Redesigning a minibinder against a halobacterial polyketide cyclase

The target is a protein from Halobacteria annotated as polyketide cyclase / dehydrase and lipid transport, possibly a single domain of it.

Target sequence: MREVARSRFVSATPAELDHLLTPRRLVEYEGSFSVDSVDERNGETVVTASGPGLQFQLRFESRANGYYYEQAGDLGPFEAMETTVTVDRENEGSQVTMESRVALSLSIPFADRIAGWKRRGELDRALDTLAAEC

Starting binder sequence: KKKKKDDDDDDAEELLEAFKANKKQLPILGKARKALDKLAKKLAESGASEKARKKVKRLKSQANFIYNLLLGYIKHLEKKLKKAQ

The two are predicted to dock like this:
Amino acid sequence: MREVARSRFVSATPAELDHLLTPRRLVEYEGSFSVDSVDERNGETVVTASGPGLQFQLRFESRANGYYYEQAGDLGPFEAMETTVTVDRENEGSQVTMESRVALSLSIPFADRIAGWKRRGELDRALDTLAAEC
Amino acid sequence: KKKKKDDDDDDAEELLEAFKANKKQLPILGKARKALDKLAKKLAESGASEKARKKVKRLKSQANFIYNLLLGYIKHLEKKLKKAQ
């Protein structure tokens, strides 16, 4: 698995971010997939997302100051993907950190680098989009 | 101060190595995609178990995703190599 992390200061307090950092918005901010549905049940949130030729689910768990989410089932874009979003109060805004672990299913040269590149792009887009909406 | 821990800061030599290796992988992955497609059709025609068909479908979807991801990565490397000139 490849580990990637991105962090950015945004001009919103953690309380102000409650409206922006939602499971639906996180998937939308990443910019790779559309959200088909959001289902809340038994203390978890399941987002169904889709792209060309692919539909999959992401399972979200709330954390004290952010979210954890992972690819659910067998039909996702990665062999495995987990992400933790952490929001820390910083002066008059917040430091938002996204940490991901990703793996591709095929053993090809530079597979981990490719997975990391893809995920870093998604995390950067998510943080940039979040910052623009603050 | 958080430091980037990724491959964005690779030097030109590493970028060229990755570019060459991935360009060689593209036709290999293409052949694997075609083989998985043929296997999926064979399993459907032969009445293979649902478990076997689902596994091959999963492999097909992942191979397709990886193939398209590889195309994007090669394009990204090509751009970075042009900037390094």

All structures and binding effects below are predicted by computer, and none comes from a laboratory measurement.

Round 1. Versus the starting sequence, the K4R, A21N, Q62A, A63M variant is predicted to be about an equally good binder. In the binder's second helix, A62 gives up glutamine's hydrogen bonds to target E79 and S105, while N21 in the first helix still rests on target F110. R4 and M63 find no lasting partner. The lost bonds may be dispensable, or offset by a new one from binder S61 to the target's G53 backbone. The starting sequence remains the parent.

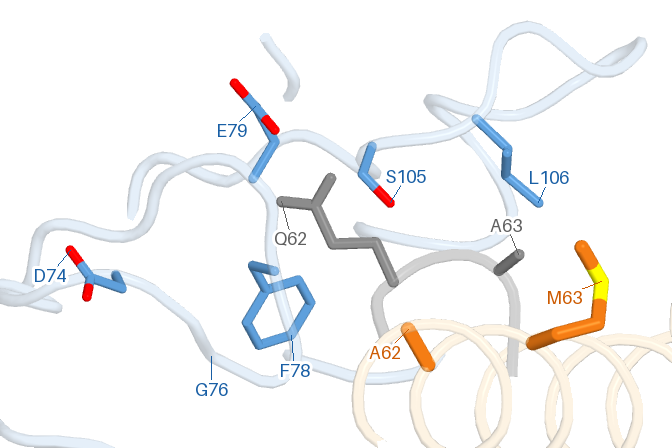
Q62A and A63M near target E79, S105 and L106, with old side chains gray, new ones orange and target residues blue. Only one of the repeated predictions is pictured each time, with dashes for its possible hydrogen bonds; the discussion ignores those that don't recur across predictions.

Round 2. With A18S and Q25L, the modelled complex seems about as tightly bound. Both lie in the binder's first helix: S18 meets target F110 as alanine did, and L25 trades target P109 for I108. One nonpolar contact appears simply to stand in for another, and the parent sequence stays.

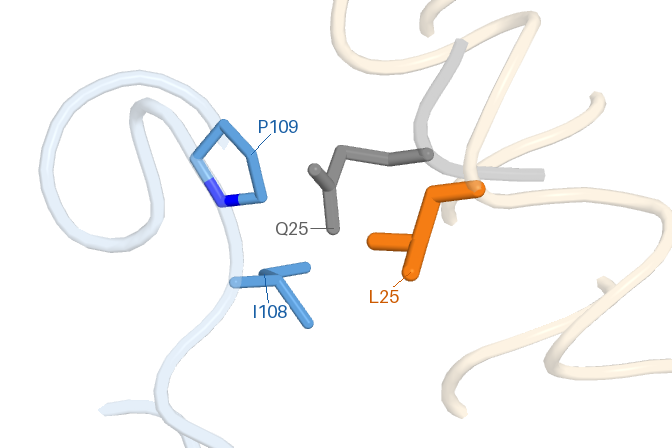
Q25L beside target I108 and P109.

Round 3. What K4V, D8E, A21G and L29P produce is weaker predicted binding. The variant cannot be placed reliably on the target and is dropped. Proline and glycine may destabilize the binder's first helix, and glycine removes the methyl group that lay on target F110, but no single replacement can be blamed.

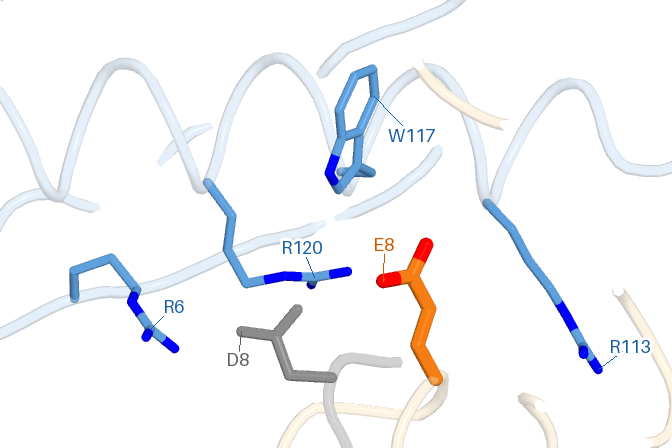
D8E with target R6, R113, W117 and R120.

Round 4. Versus the parent sequence, the Y73D variant is expected to be the weaker binder. In the parent's second helix, Y73 lies against R113, I114 and W117 of a target helix. Short, charged aspartate presumably cannot cover that surface as a ring does, even with an arginine nearby. No dependable binding mode emerges, and tyrosine stays.

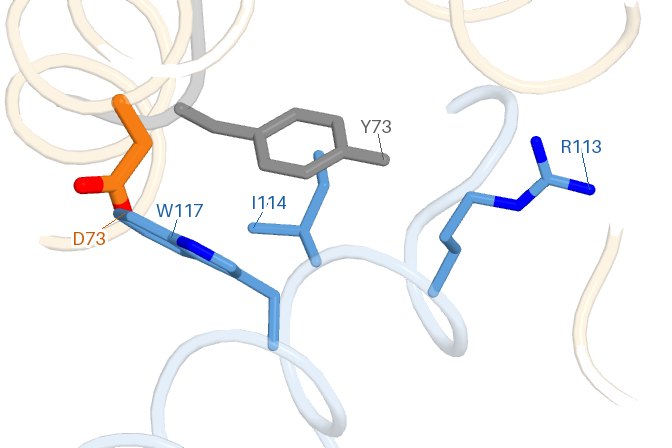
Y73D, laid onto the earlier design's pose, with target R113, I114 and W117.

Round 5. With L69F, the complex seems more loosely bound in the prediction. Binder L69, a turn from Y73, nestles among target L104, I114, W117 and K118. Phenylalanine leaves the docking uncertain, perhaps because its rigid ring is the wrong size or shape for this space. It is discarded.

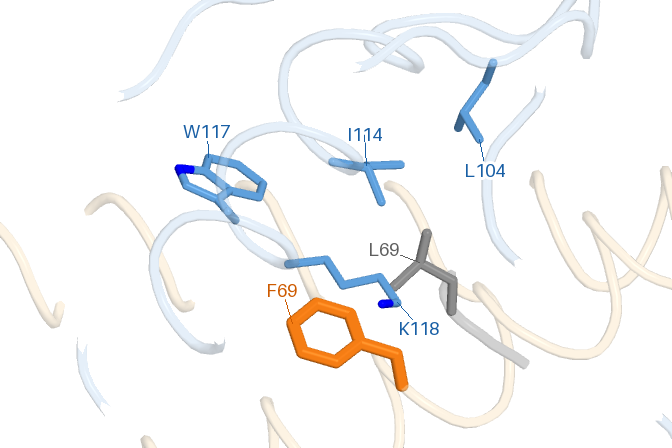
L69F among target L104, I114, W117 and K118.

Round 6. What L69E produces is weaker computed binding. Again the binder finds no convincing position. Glutamate would bring a charge into largely nonpolar surroundings, a cost that target K118 apparently cannot repay. Together with L69F, this suggests that both shape and hydrophobicity matter here, and leucine is retained.

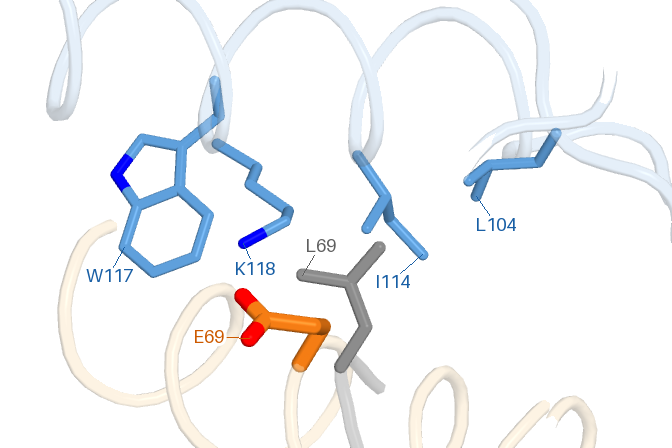
L69E among target L104, I114, W117 and K118.

Round 7. Versus the parent sequence, the G72D variant is predicted to be the stronger binder. Glycine in the binder's second helix only grazes target W117, whereas aspartate packs against it. A side chain here may both add contact and steady the helix. Binder D7, in the N-terminal loop, also gains a salt bridge to target R120. The variant becomes the parent.

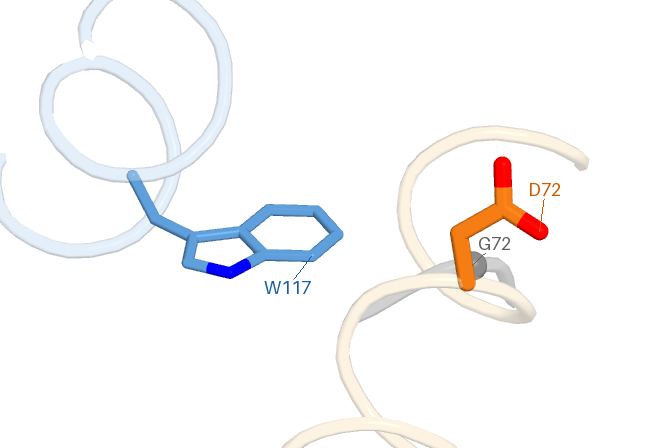
G72D beside target W117.

Round 8. With D6E, S46A, Q62K and I66H, the modelled complex seems more tightly bound. In the binder's loop, the longer E6 keeps a salt bridge to target R120 and also reaches target R6. K62 hydrogen-bonds to the target's D74 backbone, which glutamine only brushed in the parent. H66 takes over isoleucine's contact with target L106, and A46 stays clear of the interface. The new polar contacts may explain the gain, though neither is tested alone. All four replacements carry forward.

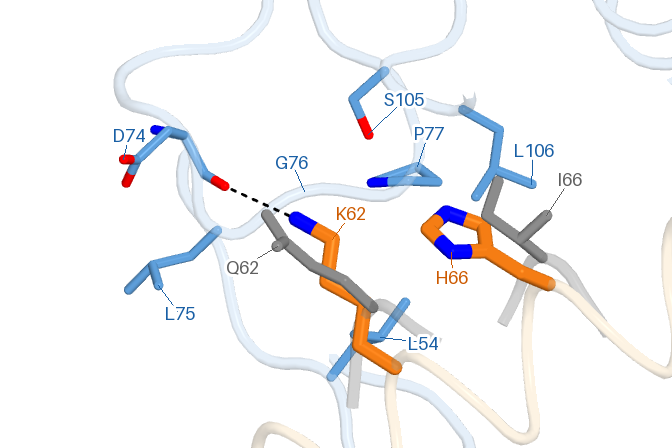
Q62K and I66H near target D74, L75, S105 and L106.

Round 9. What Q25D produces is weaker predicted binding. In the parent, binder Q25 spans target I108 and P109, but aspartate reaches only I108. Leucine also gave up P109 in round 2 without evident cost, so a charge beside this nonpolar loop is the likelier problem. Glutamine stays.

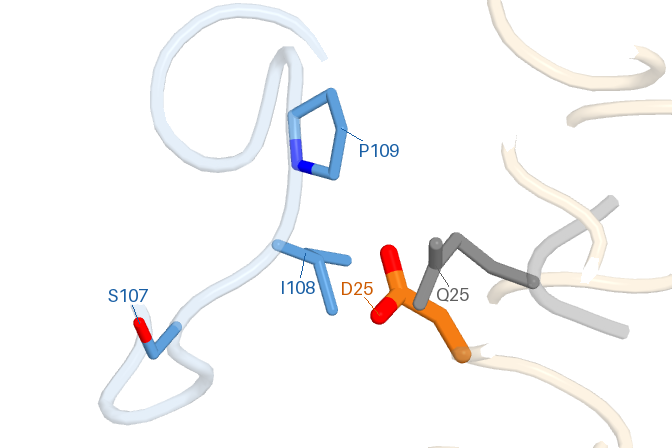
Q25D near target S107, I108 and P109.

Round 10. Versus the parent sequence, the A18I, R53Q variant is expected to be the stronger binder. I18 keeps alanine's contact with target F110 and extends to target R113, whose long stem offers nonpolar surface. Binder position 53 has no regular partner before or after, so the larger side chain at 18 is the more plausible cause, though it is not isolated. Both enter the parent.

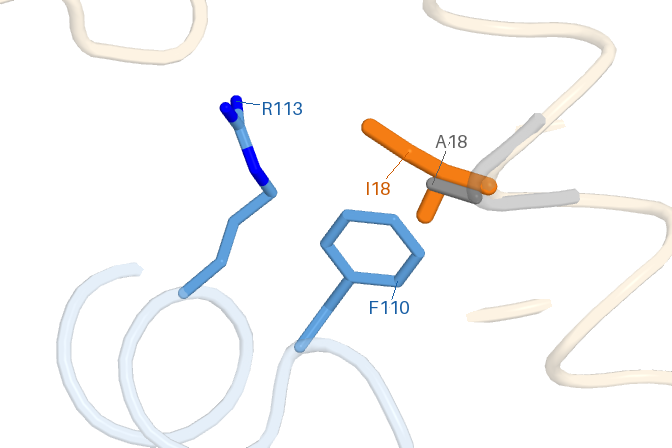
A18I with target F110 and R113.

Round 11. With E6Q, Q25I, S61T and H66F, the complex seems more loosely bound in the prediction. Binder T61 adds contact with target L54, and F66 with target L104. However, I25 loses target I108, the uncharged Q6 loses a faint contact with target R120, and binder K62 loses a hydrogen bond to the target's G76 backbone. The contacts do not single out a cause, and the set is dropped.

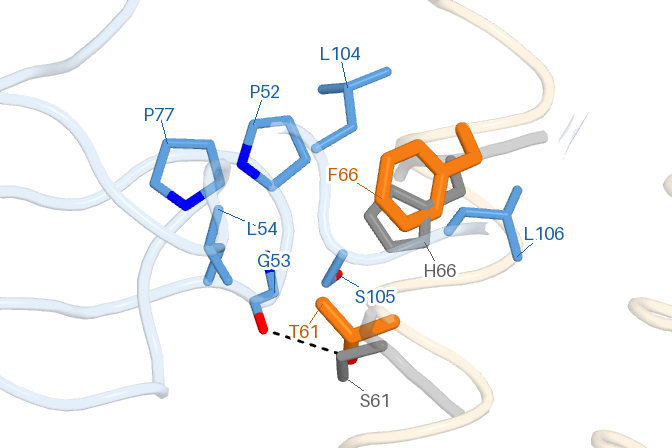
H66F and S61T with target G53, L54, L104 and L106.

Round 12. What R58N produces is essentially unaltered computed binding. Arginine in the binder's second helix skims target L75, while asparagine packs on it and hydrogen-bonds to its backbone. Binder K62 meanwhile loses its bond to the target's G76 backbone, so the changes may cancel. The parent is unchanged.

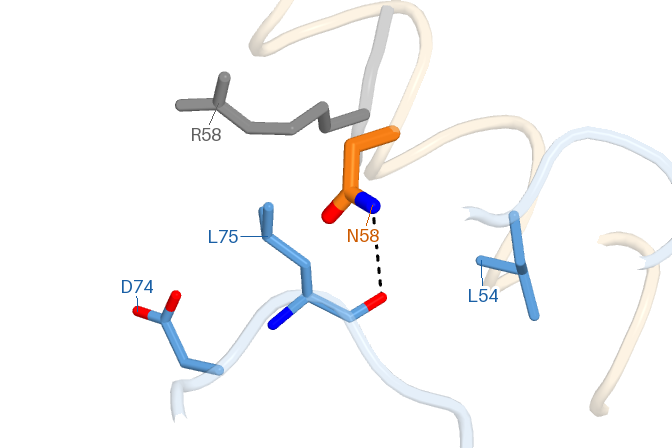
R58N near target L54, D74 and L75.

Round 13. Versus the parent sequence, the L70Y variant is predicted to be a far weaker binder. Leucine in the second helix lightly touches target I108 and I114, and tyrosine packs on both. The added contact does not explain so large a loss, although the ring may crowd the interface or disturb the binder's own packing. Leucine stays.

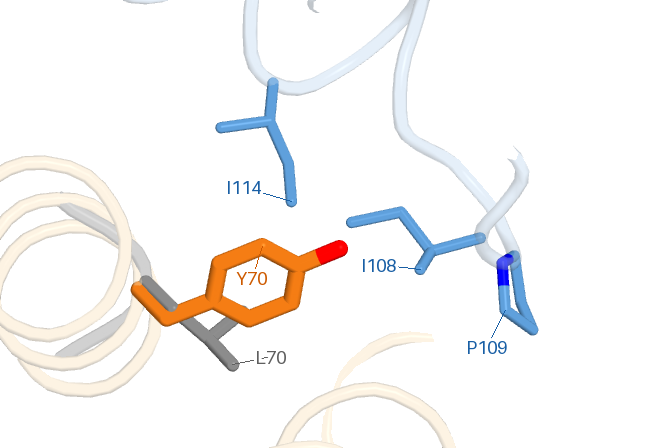
L70Y with target I108, P109 and I114.

Round 14. With D7L, K51E, S61G and F65Y, the modelled complex seems about as tightly bound. Binder Y65 keeps target L54 and P77 and exchanges K118 for F33. G61 gives up serine's hydrogen bond to the target's G53 backbone, and E51 remains away from the interface. Salt bridges from binder D7 to target R120 and binder D10 to target R113 disappear, so losses may be masking a gain. Nothing carries forward.

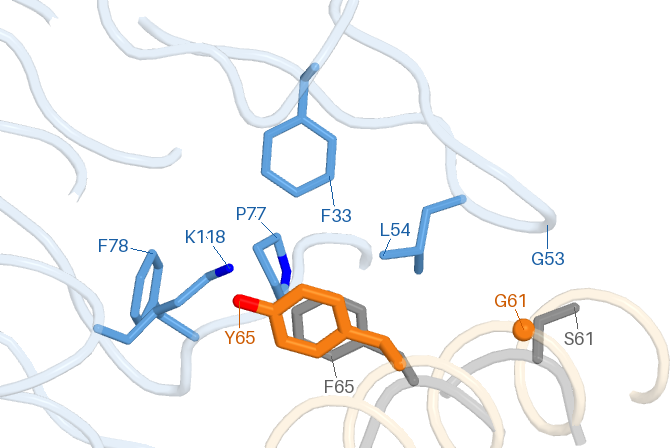
F65Y and S61G with target F33, G53, L54, P77 and K118.

Round 15. What K5D, R58N, S61G and L81I produce is tighter predicted binding. Reversing the charge at binder position 5 creates a salt bridge to target R120, and binder E6 pairs with target R2. N58 again engages target L75, and I81 makes no lasting contact. G61 loses the serine hydrogen bond but may let the helix settle closer, since binder F65 now reaches target F33. R58N alone changed little, so the gain probably involves the other replacements. All four join the parent.

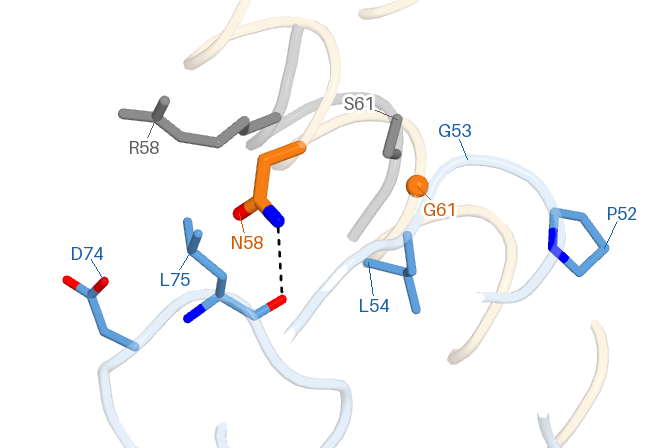
S61G and R58N near target P52, G53, L54 and L75.

Round 16. Versus the parent sequence, the Q25T, P27G, F65Y, L70V variant is expected to be the stronger binder. Binder T25 preserves contact with target I108 and P109, and Y65 keeps target F33, L54 and P77 while releasing K118. The smaller V70 only brushes target I108, and binder H66 gains packing on target L104 and a hydrogen bond to the L106 backbone. G27 has no target partner but removes a proline from the first helix. Several first-helix contacts are lost, so a better-seated second helix may account for the gain. The set is kept, with credit undivided.

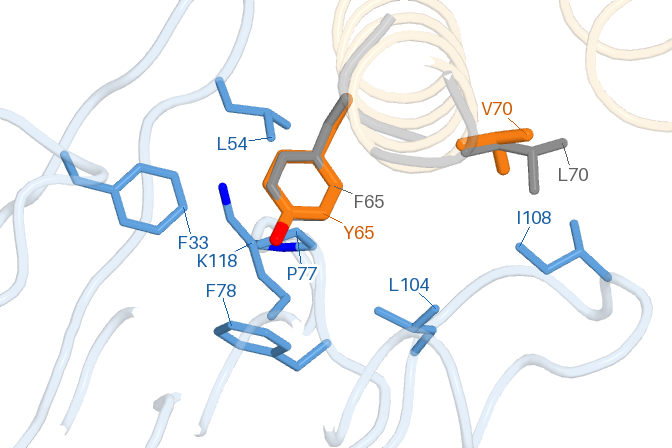
F65Y and L70V with target F33, L54, P77, L104 and I108.

Round 17. With N64L, the complex seems about as tightly bound in the prediction. Leucine in the binder's second helix packs on target P52, which asparagine hardly reached. This apparently peripheral contact adds little, and the parent stands.

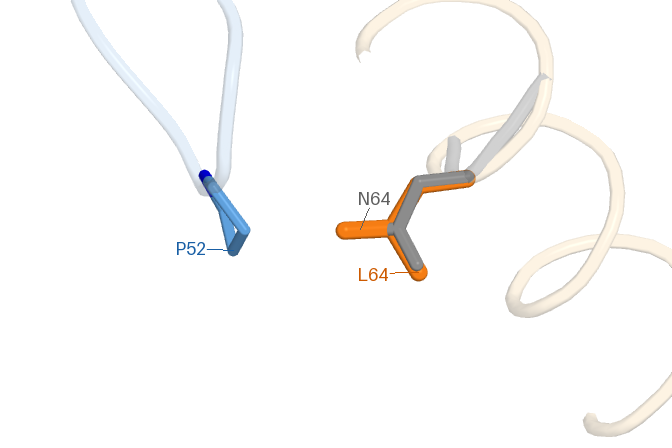
N64L beside target P52.

The best design is the round 16 variant. It is predicted to bind far better than the starting sequence, and its interface is modelled with confidence.

Final binder sequence: KKKKDEDDDDDAEELLEIFKANKKTLGILGKARKALDKLAKKLAEAGASEKAQKKVKNLKGKANYHYNLVLDYIKHLEKKIKKAQ

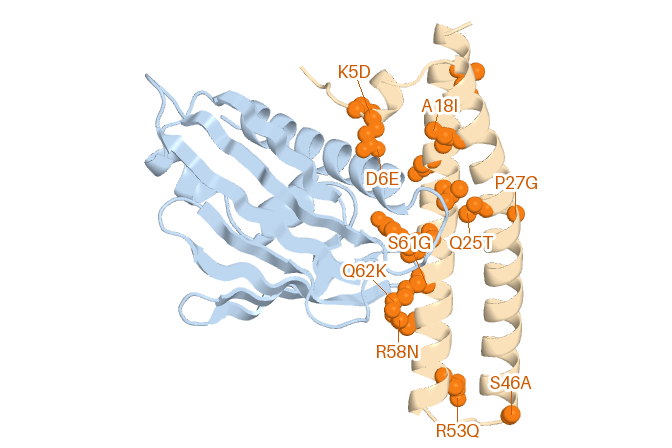
The final complex, with the target pale blue, the binder pale orange and side chains that differ from the start as orange spheres.

The predictions favor a binder whose second helix carries the interface. It needs a leucine-sized nonpolar side chain at 69 against target L104, I114 and K118, and tyrosine at 73 against target R113, I114 and W117. Binder D72 and H76 add further contact with target W117, and an aromatic ring at 65 covers target F33, L54 and P77. Polar side chains at 58, 62 and 66 hydrogen-bond to the backbone of target loops, though their separate benefit is unproven.

In the first helix, the favored designs place I18 and A21 on target F110 and a neutral residue at 25 on target I108 and P109. Acidic loop residues at 5, 6, 7 and 10 complement the target's R2, R113 and R120. The predictions argue against acidic side chains at binder positions 25, 69 and 73, and against bulky rings at 69 and especially 70, where more contact comes with much weaker modelled binding.